The binder covers a largely helical patch on a phosphopantetheine-binding protein from Actinomycetes, where exposed aromatic and aliphatic side chains lie among a few charged ones. The binder is a nanobody, and residues are numbered sequentially along each chain, with no antibody numbering scheme. All structures and effects here are computed predictions, plausible but untested by experiment.

Target: MALEQDDQLRALWREVLGPDADPAAGFINSGGDSFKAVLLATRVFETTGRDLDYLDVLEADGLDALRALVARTAPRG

Starting nanobody: DVQLQASGGGSVQAGGSLRLSCVASQNIFRNAVLGWYRQVPGSQRERVALIDDRRTDYAGSVEGRFTISRDNAKNSIYLQMNNLKPEDSAVYYCRAVLDGSYWGQGTQVTVSS

Predicted starting complex, target first:
């Protein structure tokens, strides 16, 4: 269900960037870097089957941007 | 153009240890995120461990048993696998993330009970 995936993405954002990460702040502005972007992309793949480009994660302007990336990325079989 | 070669797989009884190695064809370590992944036939590839120049991260299922490390002088990363379990049986792949994503050929790990 979209609400369960949305809750999962919010949890992963905070898992990688920290419990106090502002979902409205960008990934880099929240302390993101290449390591965290690869980790987040990997965790999203494990959770949703959507294989995100870590550069798109690095450039995400917030949790809503991450949600949009997931929505437009087809699951990989 | 980065090429990765993984090795060190084999068969071992549960409780045993193995050490995997991955050698890069070029100096890959300055800004790369490096890692080990594994795949069981019919399943998606899963993360085992990641490393960069100052941090490591482990999947929960291997934390405390596996250790990722690197040797910049040898262009290599390693995975020390202790207290192996049958569920650790898989093909293990190394990966380097630089300007793109590069994968090594797999090395088979088989853990018998």
């Amino acid at each position: 269900m979209a609400l369960e995936q949305d809750d999962q993405l919010r949890a992963l954002w905070r898992e990688v960037l920290g419990p106090d990460a502002d979902p409205a702040a960008g990934f880099i502005n929240s302390g993101g870097d290449s390591f965290k972007a690869v980790l987040l992309a990997t965790r999203v793949f494990e959770t949703t089957g959507r294989d995100l480009d870590y550069l798109d994660v690095l450039e995400a302007d917030g949790l809503d941007a991450l949600r949009a990336l997931v929505a437009r990325t087809a699951p990989r079989g | 153009d980065v090429q990765l070669q993984a090795s060190g797989g084999g068969s071992v009884q549960a409780g045993g240890s193995l050490r995997l190695s991955c050698v890069a064809s070029q100096n890959i370590f300055r800004n790369a995120v490096l890692g080990w992944y594994r795949q069981v036939p019919g399943s998606q590839r899963e993360r085992v461990a990641l490393i960069d120049d100052r941090r490591t991260d482990y999947a929960g299922s291997v934390e405390g048993r596996f250790t990722i490390s690197r040797d910049n002088a040898k262009n290599s990363i390693y995975l020390q696998m202790n207290n192996l379990k049958p569920e650790d049986s898989a093909v293990y792949y190394c990966r380097a993330v630089l300007d793109g994503s590069y994968w090594g050929q797999g090395t088979q790990v088989t853990v018998s009970s």

At the start, the nanobody's CDR1 and CDR2 loops gather around target Phe35, Val38 and Leu39, and CDR2 arginines pair with target Asp33. CDR3 reaches target Tyr54, while the framework adds contacts around target Phe45 and Glu46. Each round tests a mutation against the incumbent, the best design so far.

## Round 1: G100R

G100R, in CDR3, raises predicted affinity and joins the incumbent. Neither the glycine nor the arginine makes a lasting contact with the target, so the contacts leave the gain unexplained.

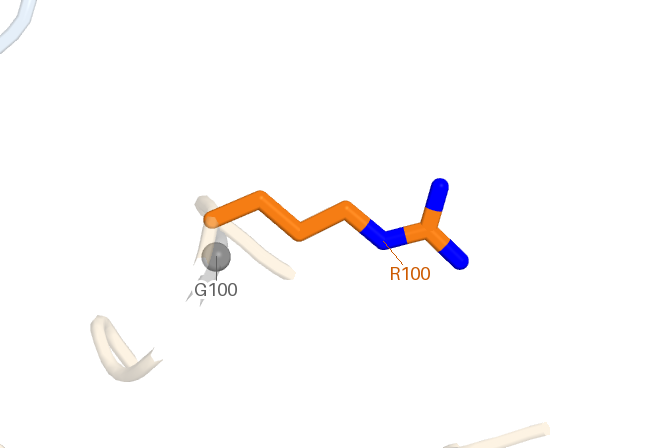
G100R, with the old side chain in gray and the new in orange; target residues, blue in the close-ups, are too distant to appear here. These views use one predicted model apiece and draw its polar contacts as dashes; the text follows the consensus of the predictions, so the two can differ.

## Round 2: T56S

With T56S in CDR2, predicted affinity holds steady, and Thr56 stays. Threonine and serine both just graze target Phe35, which suggests that threonine's extra methyl group does little there.

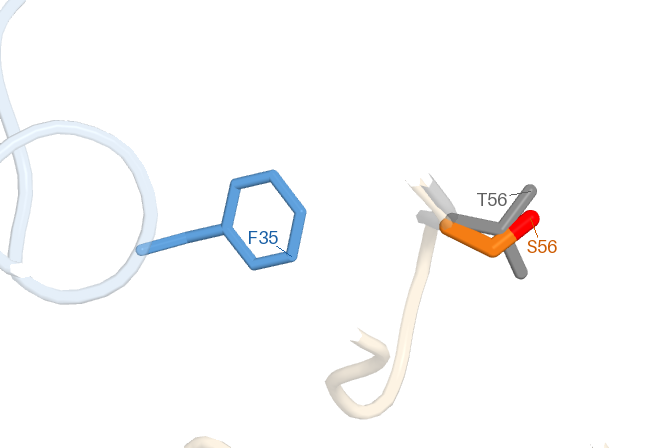
T56S beside target Phe35.

## Round 3: V97T

V97T in CDR3 makes no real difference to predicted affinity and is not kept. Threonine has nearly the shape of valine and rests against the same target residues, Val38 and Tyr54. The site apparently accepts a hydroxyl in place of a methyl.

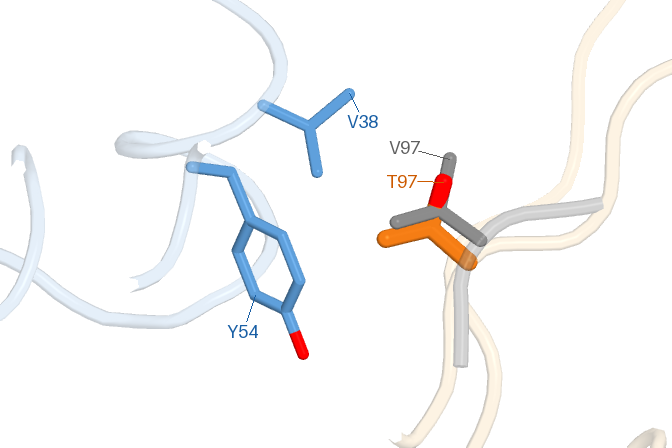
V97T with target Val38 and Tyr54.

## Round 4: R55W

Predicted affinity falls with R55W in CDR2, so the incumbent stands. Binder Arg55 does double duty, lying against target Phe35 while forming a salt bridge with target Asp33. Tryptophan keeps the Phe35 contact but has no charge to offer Asp33, the likely cause of the loss.

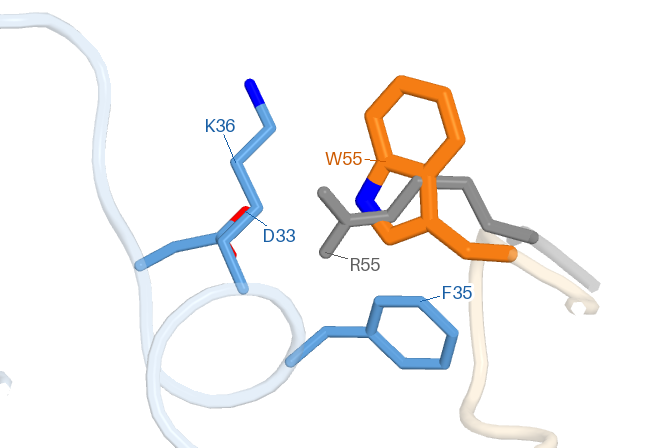
R55W among target Asp33, Phe35 and Lys36.

## Round 5: R55F

R55F brings a large predicted loss, and Arg55 remains. Again an aromatic ring meets target Phe35 and the salt bridge to target Asp33 disappears. Both replacements point to the value of the charge, though the contacts do not show why phenylalanine fares worse than tryptophan.

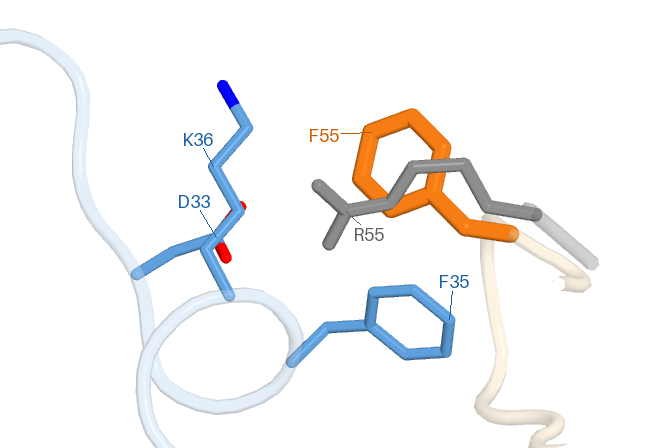
R55F among target Asp33, Phe35 and Lys36.

## Round 6: V33L

With V33L in CDR1, predicted affinity falls sharply, and the mutation is dropped. Binder Val33 nestles against target Ser34, Phe35 and Val38, whereas the leucine variant cannot be placed reliably on the target. Leucine is also hydrophobic but reaches farther, so the space may be too tight for it.

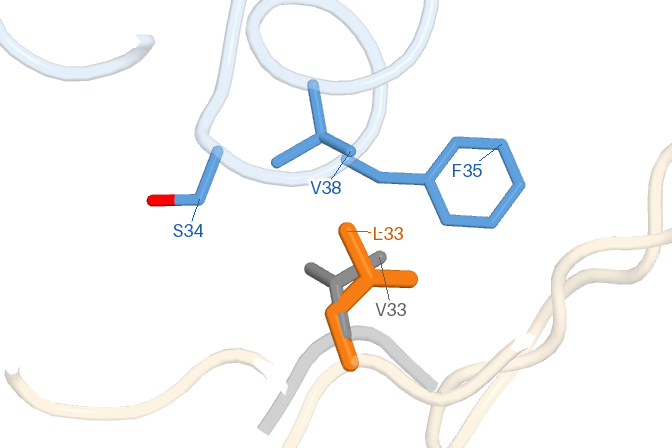
V33L with target Ser34, Phe35 and Val38.

## Round 7: V97I

V97I produces a large predicted loss and is discarded. Isoleucine touches target Val38 and Tyr54 just as valine does, and a salt bridge appears between binder Arg47 and target Glu46 without rescuing the design. Since the valine-sized threonine is tolerated, added bulk is the probable trouble.

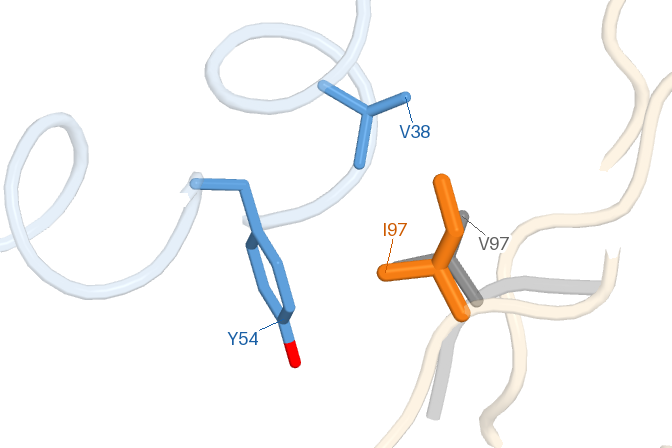
V97I with target Val38 and Tyr54.

## Round 8: R54P

Predicted affinity falls steeply with R54P in CDR2, so Arg54 stays. In the incumbent this arginine only brushes target Asp33, and proline has no stable target contact, although binder Arg47 again gains a salt bridge to target Glu46. So light a contact hardly accounts for the loss. Proline restricts the backbone and may distort the loop that carries binder Arg55.

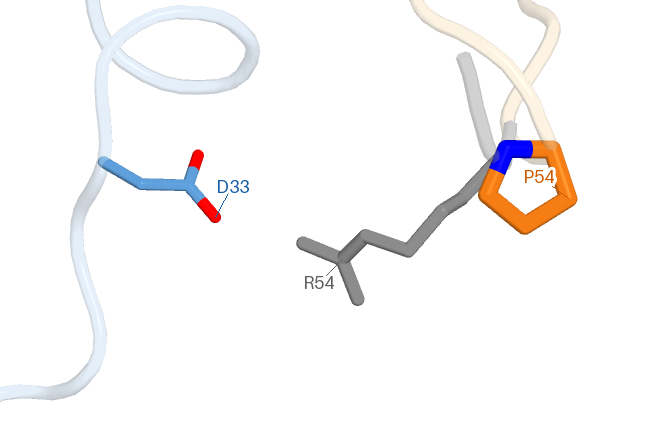
R54P near target Asp33.

## Round 9: L50K

L50K in CDR2 gives a large predicted loss and is set aside. Binder Leu50 sits against target Phe35 and Leu39, and with lysine there the model finds no dependable binding arrangement. Burying a charge against these hydrophobic residues is probably costly.

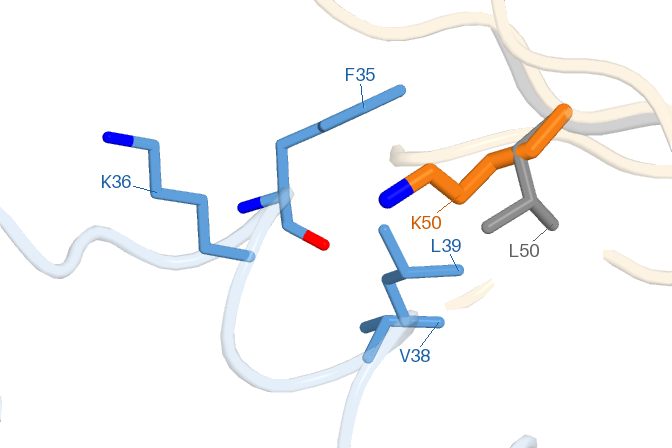
L50K laid onto the earlier design's pose, with target Phe35, Lys36, Val38 and Leu39.

## Round 10: D99G

D99G in CDR3 yields a predicted gain and is carried forward with G100R. The aspartate only skims target Leu55, while glycine makes a backbone hydrogen bond to target Tyr54. Binder Leu98 loses its own backbone bond to that tyrosine, so the bond effectively moves along the loop. Glycine's flexibility may let CDR3 settle more comfortably.

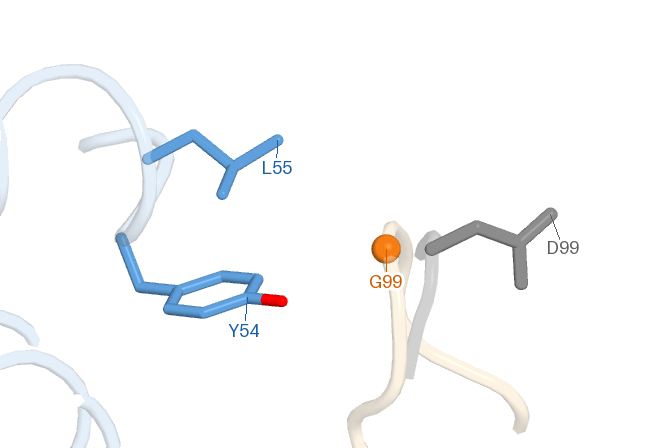
D99G beside target Tyr54 and Leu55.

## Round 11: D57N

Predicted affinity is about level after D57N in CDR2, and the incumbent keeps Asp57. The similarly shaped asparagine preserves the contacts with target Phe35 and Leu39, so the negative charge seems dispensable. A hydrogen bond from binder Tyr37 to target Thr42 is lost at no evident cost.

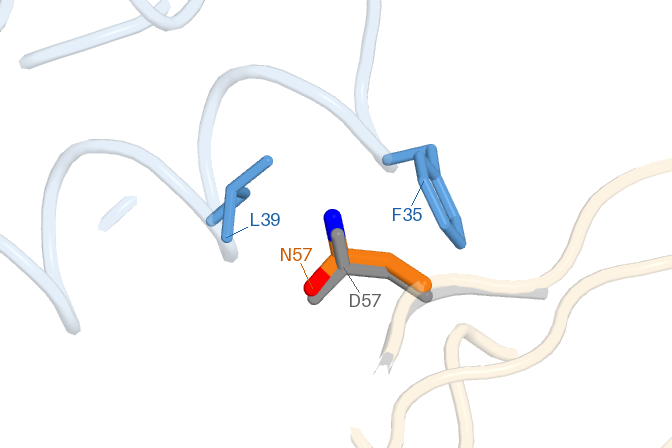
D57N with target Phe35 and Leu39.

## Round 12: V97D

With V97D, predicted affinity rises, making this variant the incumbent. Aspartate keeps valine's contacts with target Val38 and Tyr54. Elsewhere, the binder's framework Arg45 gains a salt bridge to target Asp51 and binder Leu50 picks up target Val38, while binder Tyr37 loses its hydrogen bond to target Thr42.

A charged residue is a surprising fit beside valine and tyrosine. The benefit may be indirect, with a compact side chain letting the nanobody seat itself a little differently.

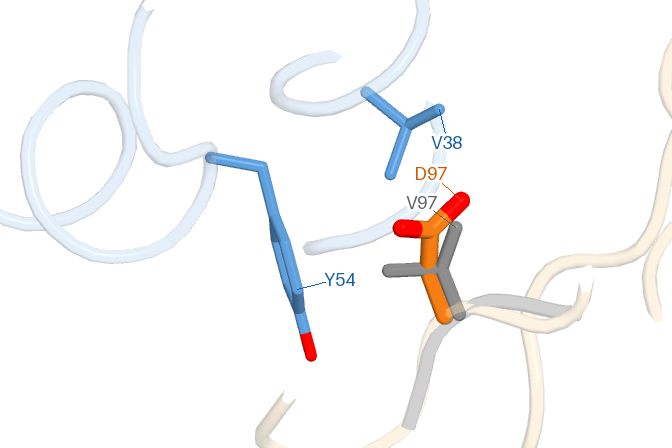
V97D with target Val38 and Tyr54.

## Round 13: L98N

L98N in CDR3 leaves predicted affinity essentially unchanged and is not adopted. Leucine and asparagine each make only glancing contact with target Tyr54, so a hydrophobic side chain appears unnecessary here.

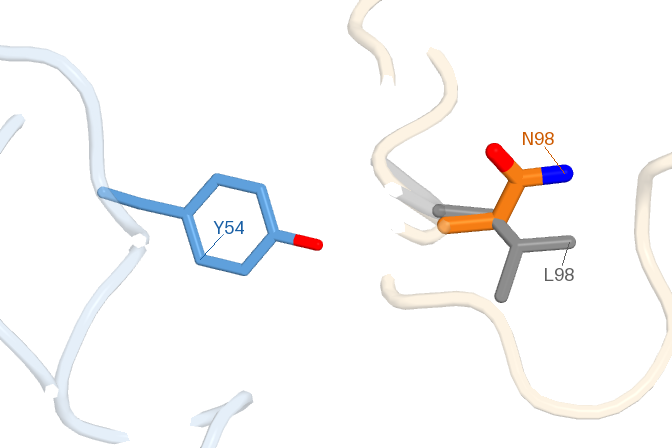
L98N near target Tyr54.

## Round 14: L50Y

A large predicted loss follows L50Y, and Leu50 stays. The leucine now touches target Phe35, Val38 and Leu39, while the tyrosine variant has no convincing placement. Its rigid ring is probably too big. Taken with lysine, this suggests that the site is selective for both size and hydrophobicity.

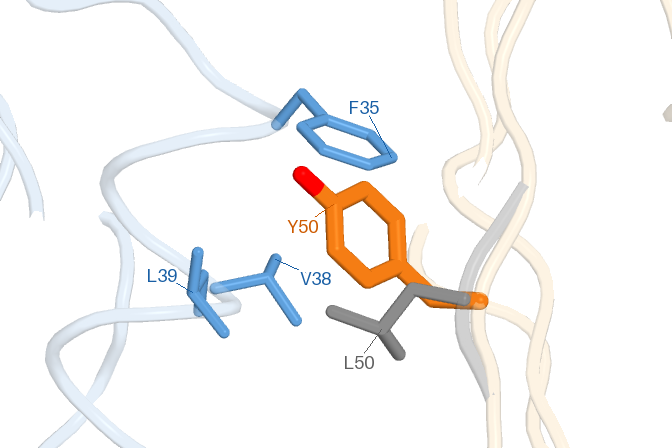
L50Y laid onto the earlier design's pose, with target Phe35, Val38 and Leu39.

## Round 15: L98R

L98R brings neither a predicted gain nor a loss, so Leu98 remains. Arginine, like leucine, merely brushes target Tyr54. Hydrophobic, polar and charged residues all fare alike here, as expected of a side chain at the fringe of an interface.

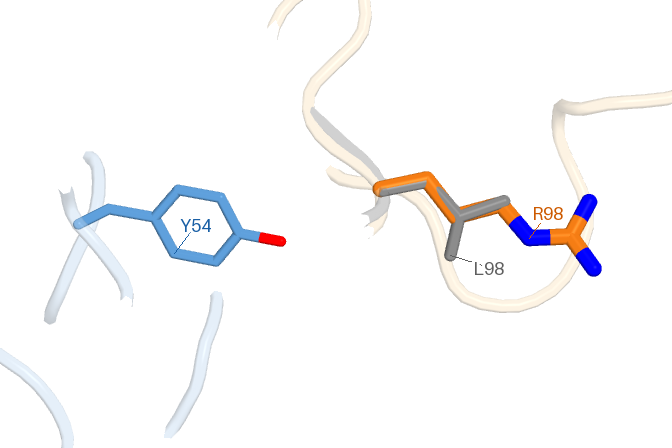
L98R near target Tyr54.

## Round 16: T56A

Predicted affinity hardly moves with T56A, and the incumbent stands. Alanine retains threonine's faint contact with target Phe35, suggesting that the hydroxyl is as dispensable as the methyl. Binder Arg55 comes near the like-charged target Lys36 with no apparent penalty.

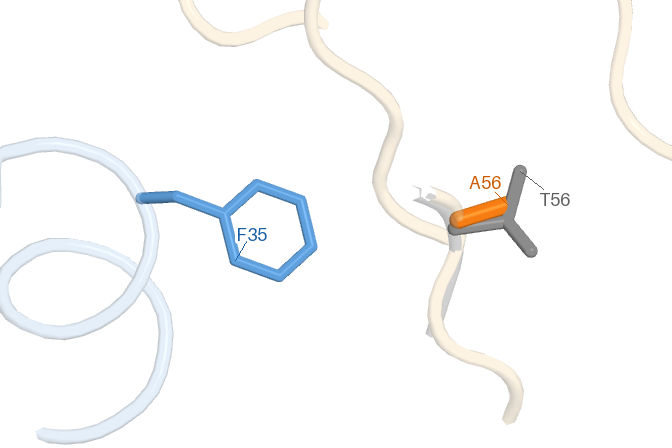
T56A beside target Phe35.

## Round 17: D97L

With D97L, predicted affinity falls a long way, so Asp97 is retained. Leucine contacts target Val38 and Tyr54 as aspartate does, so the contacts alone give no explanation. The series offers a clue: valine, threonine and aspartate are accommodated, while the bulkier isoleucine and leucine are not. Size seems to matter more than a hydrophobic match.

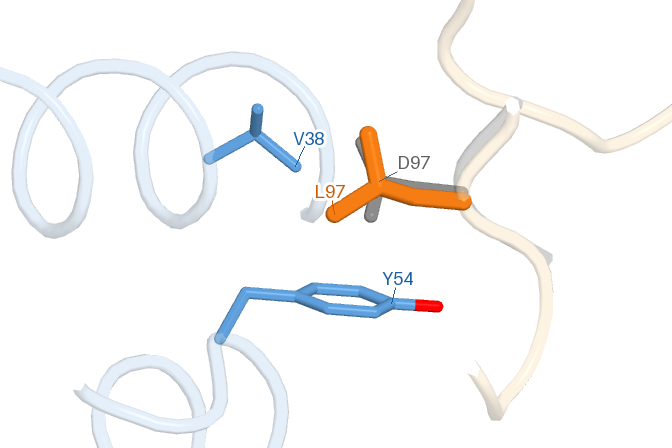
D97L with target Val38 and Tyr54.

## Round 18: D57A

D57A results in a predicted loss and is not kept. Alanine still touches target Phe35 but no longer reaches target Leu39. Since asparagine keeps both contacts without penalty, the likely cause is the shorter side chain.

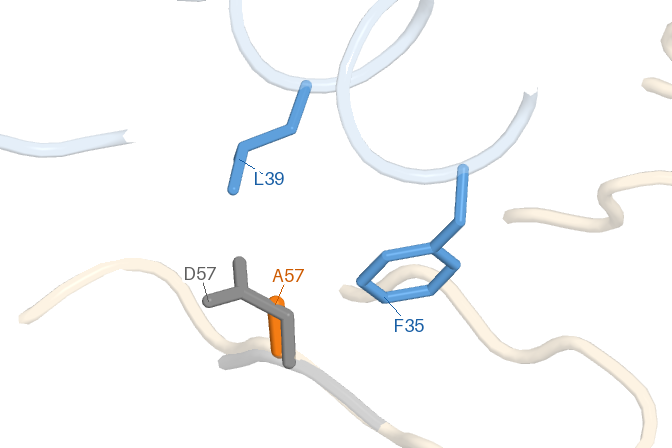
D57A with target Phe35 and Leu39.

## Round 19: D57M

Predicted affinity falls sharply with D57M, leaving Asp57 in place. Where aspartate fits against target Phe35 and Leu39, methionine leaves the nanobody's position uncertain. Its longer side chain may crowd the site, despite having hydrophobic neighbours.

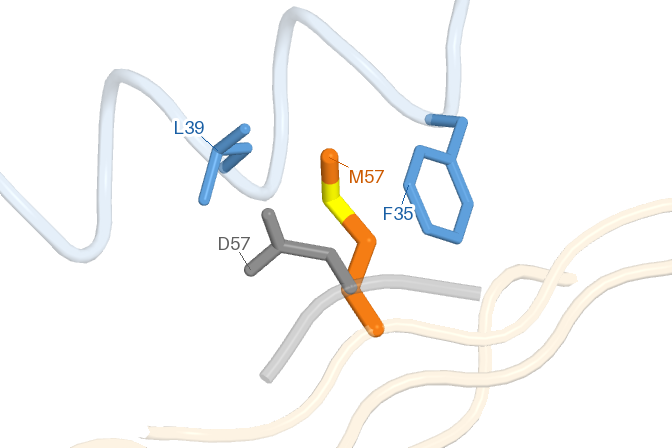
D57M with target Phe35 and Leu39.

## The resulting design

The best design combines G100R/D99G/V97D. It shows a large predicted gain over the start, and its interface is modelled with confidence.

Final nanobody: DVQLQASGGGSVQAGGSLRLSCVASQNIFRNAVLGWYRQVPGSQRERVALIDDRRTDYAGSVEGRFTISRDNAKNSIYLQMNNLKPEDSAVYYCRADLGRSYWGQGTQVTVSS

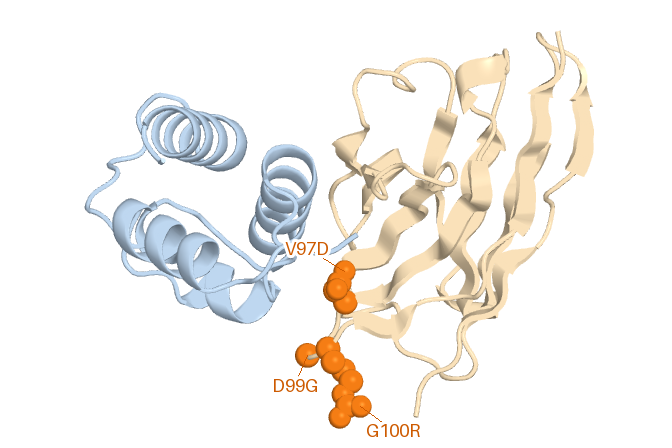
The final complex, with the target in pale blue, the binder in pale orange and the side chains that differ from the start as orange spheres.

## What this target wants

The predictions favor a close fit around target Phe35, Val38 and Leu39. On the binder, that means a small hydrophobic valine at 33, leucine at 50, and a side chain the size of aspartate or asparagine at 57. Salt bridges flank this core, from binder Arg55 to target Asp33 and from binder Arg45 to target Asp51.

Near target Tyr54, the predictions favor a compact residue at binder position 97, with aspartate the best of those tried, and glycine at 99 for a backbone hydrogen bond. Arginine at 100 helps for reasons the contacts do not reveal, while positions 56 and 98 accept every substitution tested.

The changes to avoid in the binder are extra bulk at 33, 50, 57 or 97, lysine at 50, alanine at 57, proline at 54, and an aromatic ring in place of Arg55. Hydrophobic as this patch is, larger hydrophobic side chains at its core are consistently predicted to weaken binding.